Target, the hydrogenase maturation factor HypA from Gemmatimonadota: MHELSLALQIREICERELEKLPESRLTALGVEVGAFSAVEVETLSFCLQVVMSERFDGVRCEVIRQPGTAACSSCGLQFEVTQAPFECPSCGALARGVSGGDSLQVSYIEVESER

Starting minibinder, 74 residues: QEFNDGRIRISFEDNRLYIQLEKRPAELSEEEMEEALKLIVRALKRIDRKRLRRFVALVSKKDPEMARIARKYL

Modelled complex:
Amino acid sequence: MHELSLALQIREICERELEKLPESRLTALGVEVGAFSAVEVETLSFCLQVVMSERFDGVRCEVIRQPGTAACSSCGLQFEVTQAPFECPSCGALARGVSGGDSLQVSYIEVESER
Amino acid sequence: QEFNDGRIRISFEDNRLYIQLEKRPAELSEEEMEEALKLIVRALKRIDRKRLRRFVALVSKKDPEMARIARKYL
Repeated sequence: MHELSLALQIREICERELEKLPESRLTALGVEVGAFSAVEVETLSFCLQVVMSERFDGVRCEVIRQPGTAACSSCGLQFEVTQAPFECPSCGALARGVSGGDSLQVSYIEVESER
Repeated sequence: QEFNDGRIRISFEDNRLYIQLEKRPAELSEEEMEEALKLIVRALKRIDRKRLRRFVALVSKKDPEMARIARKYL
């Protein structure tokens, strides 16, 4: 299952980062999911909740959809898109491509010092 | 106050550290997945059996082989 495998790998990333920060408690995790990726955000969010609660106590897991960026070939405006067609909000022309929005990455962690 | 080491940024704000990451997760091996699944099922049995049932139902819908493995530890 793709979302469970991703959630477990995200936990491993958090564990490795925490090893660099002794006497710290993980309090939050941010994951960016591209709008054009095949990942189901609700499913990933549930898998993260399960996986993180097994290893950590009280971690807030944030899953954020990330739009792609289109550039209008007619007027040059850069604008965010989540689905086709990519209509320029300024001039109505269709952008021919999109950058970003197809990836998944750990964006941040937040830790609290226990000193 | 802020420490920046390229792809990782550490900043202090109200006794907290914010670490910006750009880490793309990778898939687990079948052996790693089974071990993790065993631990997850055992933990959920102790913590929250309602969440365990929802988890097994979700896995059964998406991956019947993984669900069969998870049921071994119920």

The site on HypA spans two helical stretches, around L4 to E17 and T43 to E54, and a strand running from L104 to S113. The model cannot place the starting binder on the target with confidence. Every structure here is computed rather than measured, and every effect comes from comparing predicted interfaces. Edits always refer to the binder, and each step begins from the working design, the best so far.

## Step 1: L21N and F55N

The L21N and F55N edits compromise predicted affinity for the target. Both trade a hydrophobic side chain for a small amide, in the binder's third strand and second helix respectively. Neither version has a reliable pose, so contacts cannot explain the decline. The starting sequence remains the working design.

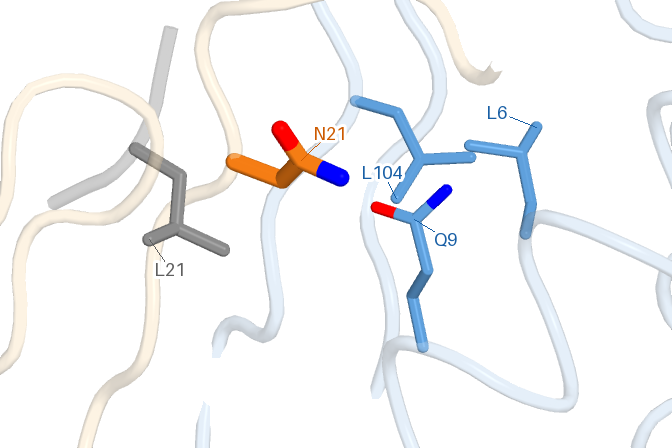
L21N near target L6, Q9 and L104, with the old binder laid onto the new pose, the old side chain gray, the new one orange and target residues blue. Only one of the repeated predictions is pictured each time, with dashes for its possible hydrogen bonds; the discussion ignores those that don't recur across predictions.

## Step 2: R24I, P25Q, L28F and M33F

For this binder, R24I, P25Q, L28F and M33F together are predicted to hinder binding. Three alter a loop, removing a charge and a rigid proline and adding an aromatic ring, while M33F adds bulk to the first helix. The placement is still uncertain, leaving no contacts to interpret, and the edits are dropped.

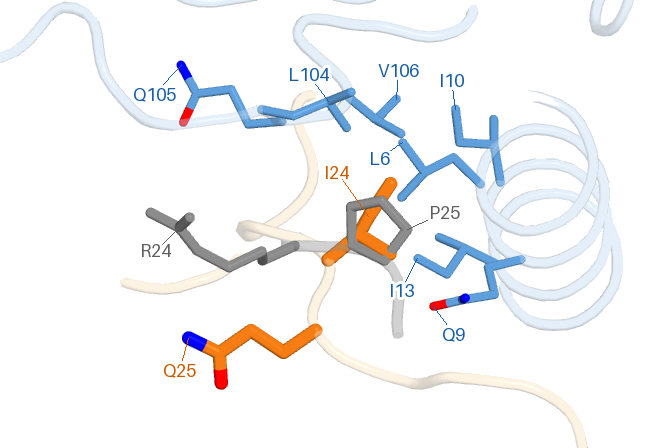
R24I and P25Q with target L6, Q9, I10, I13 and L104 to V106.

## Step 3: I19T, K23I and R51L

The I19T, K23I and R51L variant is predicted to engage the target far more strongly than the working design does. A well-defined pose appears. Binder T19 lies against target V106, S107 and Y108, forming a backbone hydrogen bond with S107. Binder I23 nestles among target I10, L104, Q105 and V106, and its backbone pairs with L104. In the second helix, L51 rests on target F46, Q49 and V50.

Two long, charged side chains have become hydrophobic ones facing largely nonpolar patches, which plausibly makes those patches easier to bury. No edit is tested alone, so the credit is shared. All three enter the working design.

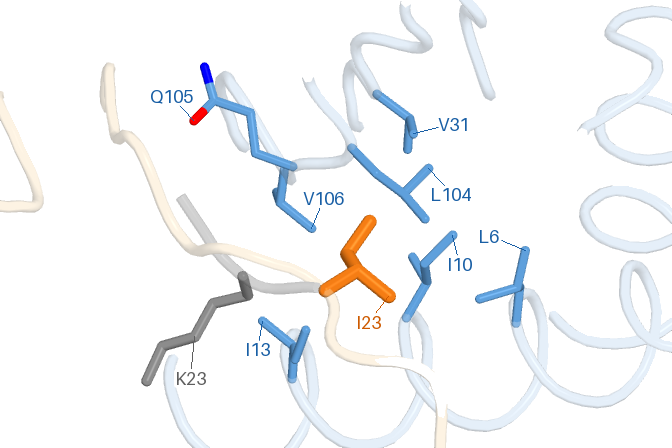
K23I among target I10, L104, Q105 and V106, with the old binder laid onto the new pose.

## Step 4: A26R and I40L

When introduced into this binder, A26R and I40L improve modelled binding. In the loop, A26 only grazes target Q9, whereas R26 makes a backbone hydrogen bond to Q9 and reaches target E12 for a salt bridge. In the first helix, I40 touches target V50, while L40 meets V51 and E54.

Binder L28 also settles against target S5, although T19 leaves target Y108 and L58 leaves target M1. The new charge pair and leucine's different shape may both contribute. Both edits are carried forward.

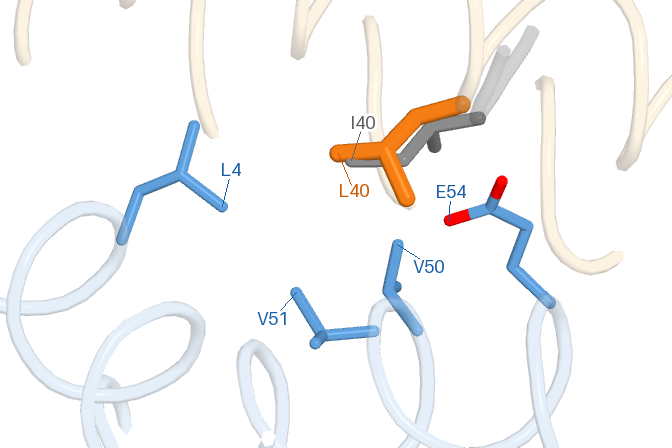
I40L beside target L4, V50, V51 and E54.

## Step 5: L21S, R26E, L51I and F55M

If you make L21S, R26E, L51I and F55M in this binder, predicted binding goes down sharply. The pose becomes unreliable, so only the old contacts offer clues. Binder L21 covers target I13 and E17, which serine is probably too small to do, and E26 would put a negative charge near target E12. Binder L51 and F55 both lean on target F46 and V50, so reshaping them may disturb that patch too. The working design is unchanged.

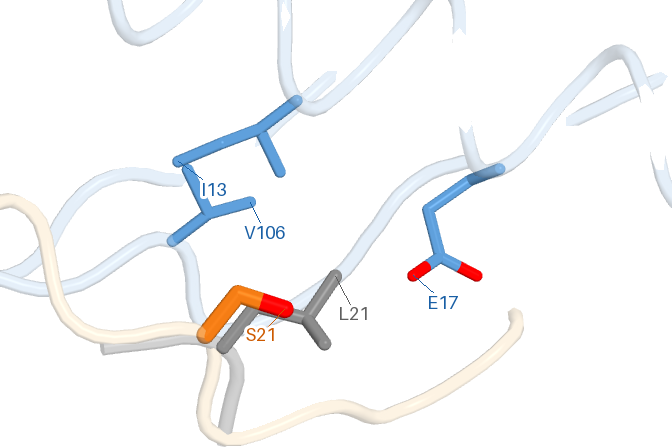
L21S with target I13, E17 and V106.

## Step 6: T19I, I23A, L40I and L51K

The T19I, I23A, L40I and L51K edits severely compromise computed affinity. Binder A23 keeps the backbone bond to target L104 but gives up isoleucine's packing against I10 and L104 to V106. I19 touches target I109 instead of V106 and S107, and lacks the backbone bond to S107. I40 slips back to target V50, and K51 loses target Q49 while bringing a charge to F46 and V50.

A few contacts form elsewhere, including binder L58 with target M1 and T43, but apparently cannot compensate. None of these edits is kept.

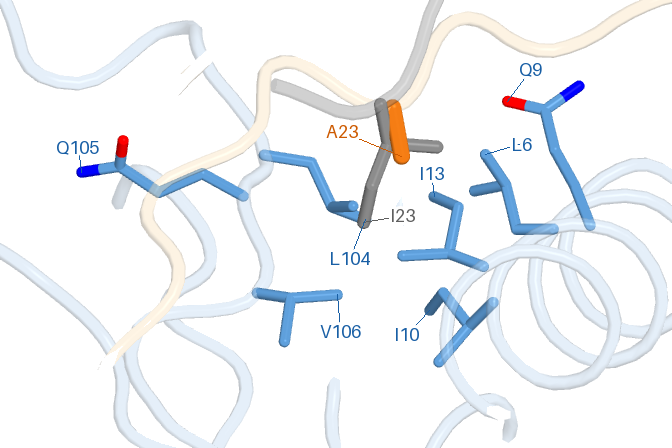
I23A with target I10, I13 and L104 to V106.

## Step 7: E22D and A43S

For this binder, E22D and A43S are roughly binding-neutral in the model. On the third strand, E22 only brushes the target, while the shorter D22 forms a hydrogen bond with target Q105. In the first helix, S43 keeps alanine's contact with target E54 and adds a hydrogen bond to it. Such bonds may gain little because they replace bonds to water. The working design stays as it is.

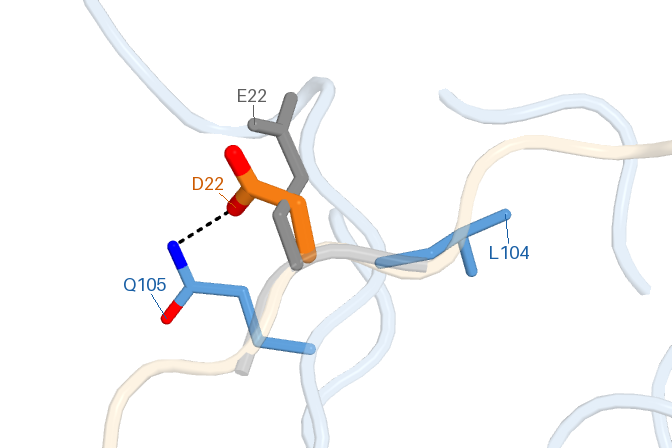
E22D next to target L104 and Q105.

## Step 8: R26I, L40K and K62R

The R26I, L40K and K62R variant is expected to engage the target far less strongly than the working design does. It has no dependable pose. Isoleucine cannot reproduce R26's salt bridge with target E12, and lysine puts a charge where L40 meets target V51. Binder K62 touches target M1 and T43 and pairs with E40; arginine keeps that charge in a bulkier form, and its share of the loss is unknown. The edits are discarded.

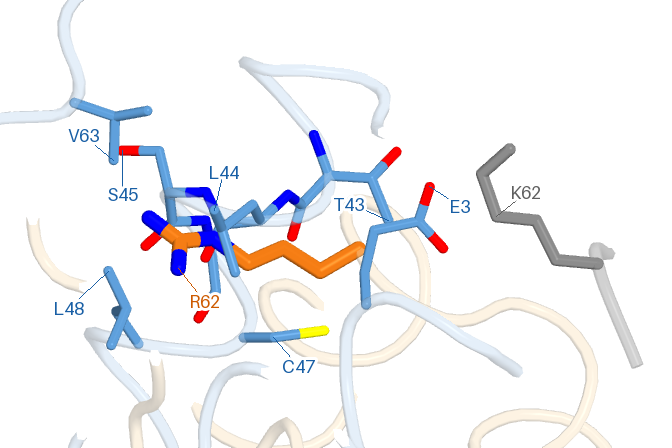
K62R near target E3, T43 and F46, with the variant laid onto the earlier design's pose.

## Step 9: R16L and L58E

When introduced into this binder, R16L and L58E impair predicted binding. On the second strand, R16 lies against target Y108 and forms a salt bridge with E110; L16 merely touches E110. In the second helix, E58 contacts target F46 as leucine does, but sets an acid against an aromatic ring. Both changes look like poorer chemical matches.

Binder K62 gains a hydrogen bond to target T43, while T19 loses its packing on target V106 and S107. The pair is not kept.

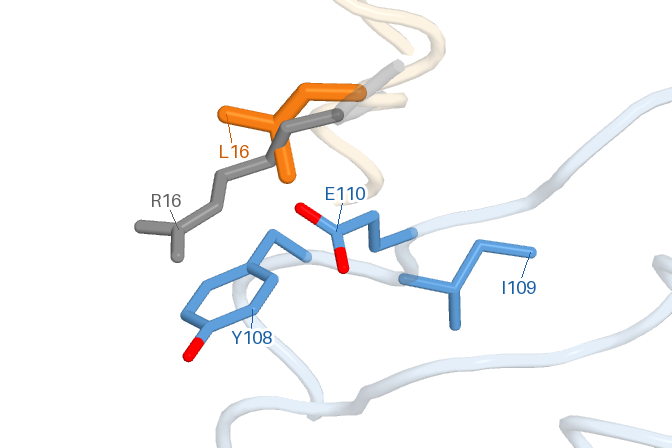
R16L beside target Y108, I109 and E110.

## Step 10: L21F, L28V and L51Y

If you make L21F, L28V and L51Y, modelled binding drops steeply. The model can no longer settle on a pose. Large rings replace the leucines facing target I13 and E17 at position 21 and target F46, Q49 and V50 at position 51, while a shorter valine replaces the one facing target S5. Shape may matter as much as hydrophobicity here, though no single cause is isolated. The working design stands.

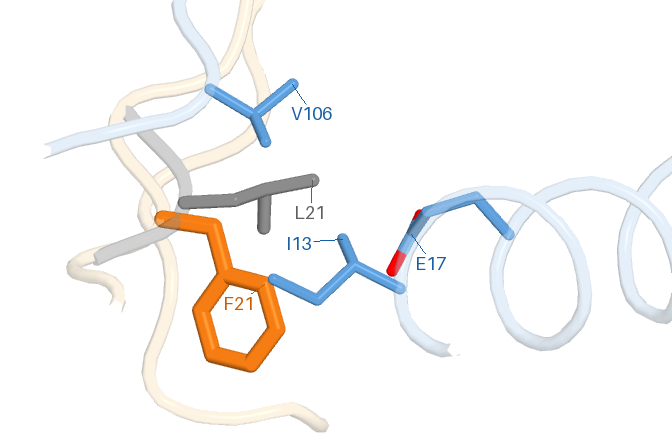
L21F with target I13, E17 and V106.

## Step 11: R54L and L58F

The R54L and L58F edits greatly compromise predicted affinity. Both sit in the second helix against target F46. The long arm of R54 lies on that ring, but L54 hardly reaches it. F58 keeps F46 and adds target T43, yet binder L51 loses F46 and Q49, and binder K62 loses T43. Despite a new contact between binder L40 and target V50, the helix seems to sit less well. Neither edit is retained.

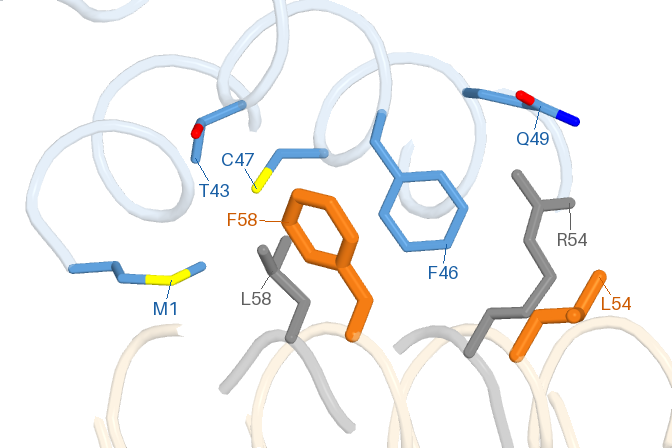
L58F and R54L around target M1, T43, F46, C47 and Q49.

## Step 12: R26N, M33R, R54Q and K62G

For this binder, R26N, M33R, R54Q and K62G are predicted to hinder binding badly. No trustworthy pose remains. N26 and G62 lack the charges that pair with target E12 and E40, R33 brings a charge to where methionine meets target L4, and Q54 shortens the side chain on target F46. Any of these could contribute, and the set is dropped.

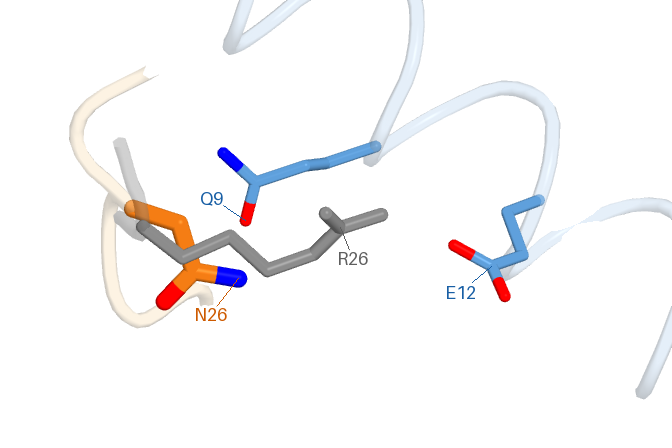
R26N with target Q9 and E12.

## Step 13: F12W and L28M

The F12W and L28M variant is predicted to engage the target about as strongly as the working design does. Both are loop positions. F12 has no consistent partner, whereas W12 reaches target L21 and V111, and M28 adds target L8 to its contact with S5. However, binder L17 loses its contact with target L21, so the new packing may partly just replace the old. The working design is unchanged.

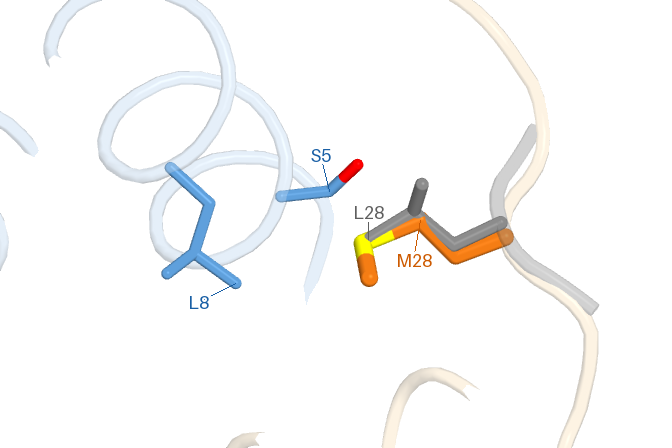
L28M against target S5 and L8.

## Step 14: Y18H, R54I and K62L

When introduced into this binder, Y18H, R54I and K62L strongly impair computed binding. The pose again becomes uncertain. Histidine offers a smaller ring where Y18, on the second strand, lies against target Y108. Isoleucine has less reach than R54 toward target F46, and leucine cannot form K62's salt bridge with target E40. These are plausible costs rather than separate findings, and the edits are left behind.

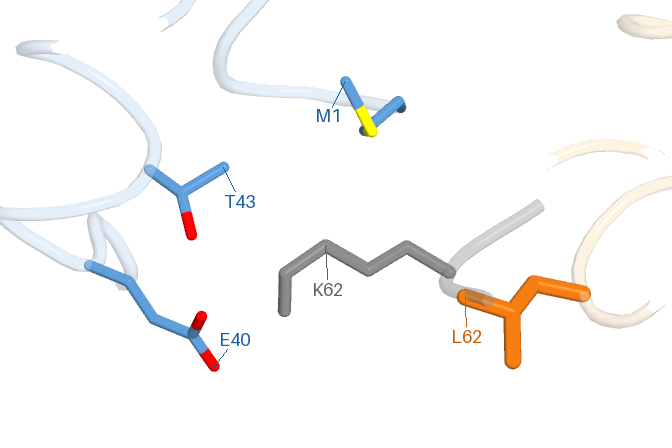
K62L near target M1, E40 and T43, with the variant laid onto the earlier design's pose.

## Step 15: N15W, L21V, K45R and A70L

If you make N15W, L21V, K45R and A70L, predicted binding goes up. On the second strand, W15 keeps asparagine's backbone bond with target V111 and adds packing against it. V21 gives up target E17 but retains I13 and the backbone bond with V106; valine's branched shape generally suits a strand. Helix positions 45 and 70 have no consistent target contact before or after.

Binder I10 now touches target E110, and the backbone of binder E13 pairs with target S113. This longer strand pairing may outweigh some lost packing by binder T19 and Q20, and the approach of binder D14 to the like-charged target E112. All four edits join the working design, with their individual contributions unresolved.

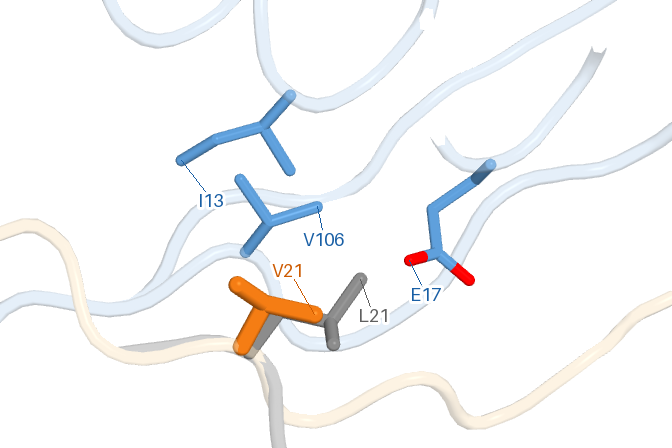
L21V with target I13, E17 and V106.

## Step 16: Y18S and M33G

The Y18S and M33G edits heavily compromise modelled affinity. Binder Y18 lies against target Y108, but S18 only skims S107 and Y108. M33 covers target L4 and S5, whereas G33 makes no lasting contact, and glycine also tends to loosen a helix. Binder T19 picks up target Y108 and R26 bonds to target S5, while binder I10 loses target E110. Stripping side chains from two separate patches probably explains the loss, and the edits are not kept.

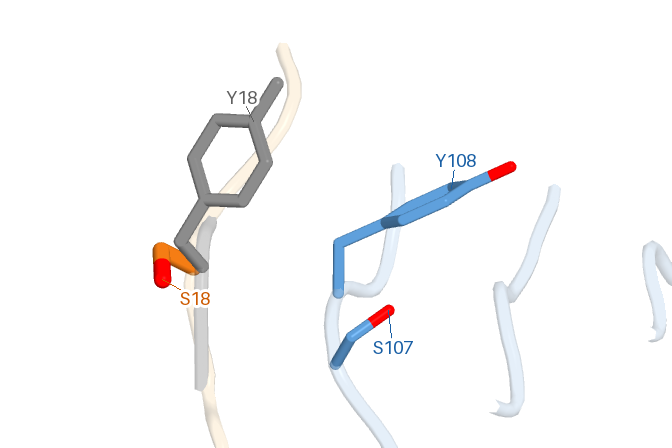
Y18S beside target S107 and Y108.

## What this target wants

The best design is the one from step 15, carrying N15W, I19T, L21V, K23I, A26R, I40L, K45R, R51L and A70L. It has a confidently modelled interface and is predicted to bind far better than the start.

Final sequence: QEFNDGRIRISFEDWRLYTQVEIRPRELSEEEMEEALKLLVRALRRIDRKLLRRFVALVSKKDPEMARILRKYL

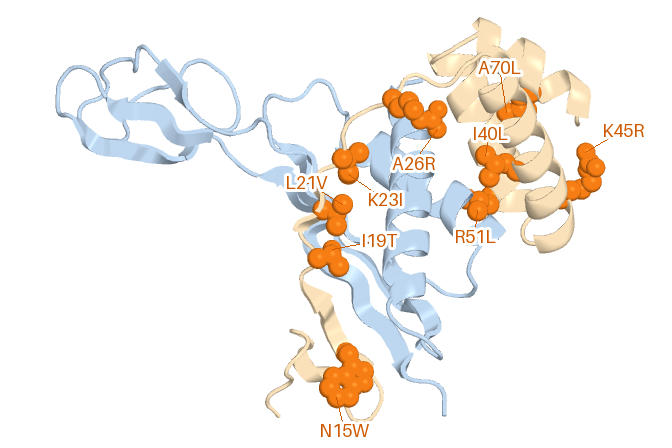
The final complex, with the target pale blue, the binder pale orange and the side chains that differ from the start as orange spheres.

The predictions favor a binder that pairs its backbone with the target strand from L104 to S113 and covers the neighbouring helices. Along that strand, they favor tryptophan at binder position 15, tyrosine at 18, threonine at 19, a medium-sized aliphatic residue such as valine at 21, and isoleucine at 23. On the helical face, binder M33 covers target L4 and S5, L40 covers V50, V51 and E54, and L51, R54, F55 and L58 surround target F46. Positive side chains at binder positions 16, 26 and 62 complement target E110, E12 and E40.

Since edits come in groups, these preferences are inferences. The predictions argue against removing those salt bridges, putting charges at binder positions 23, 40, 51 or 58, shrinking 18, 23 or 33, replacing R54, or forcing aromatic rings into 21, 51 or 58. Extra contacts at positions 12, 22, 28 and 43 bring no clear predicted gain.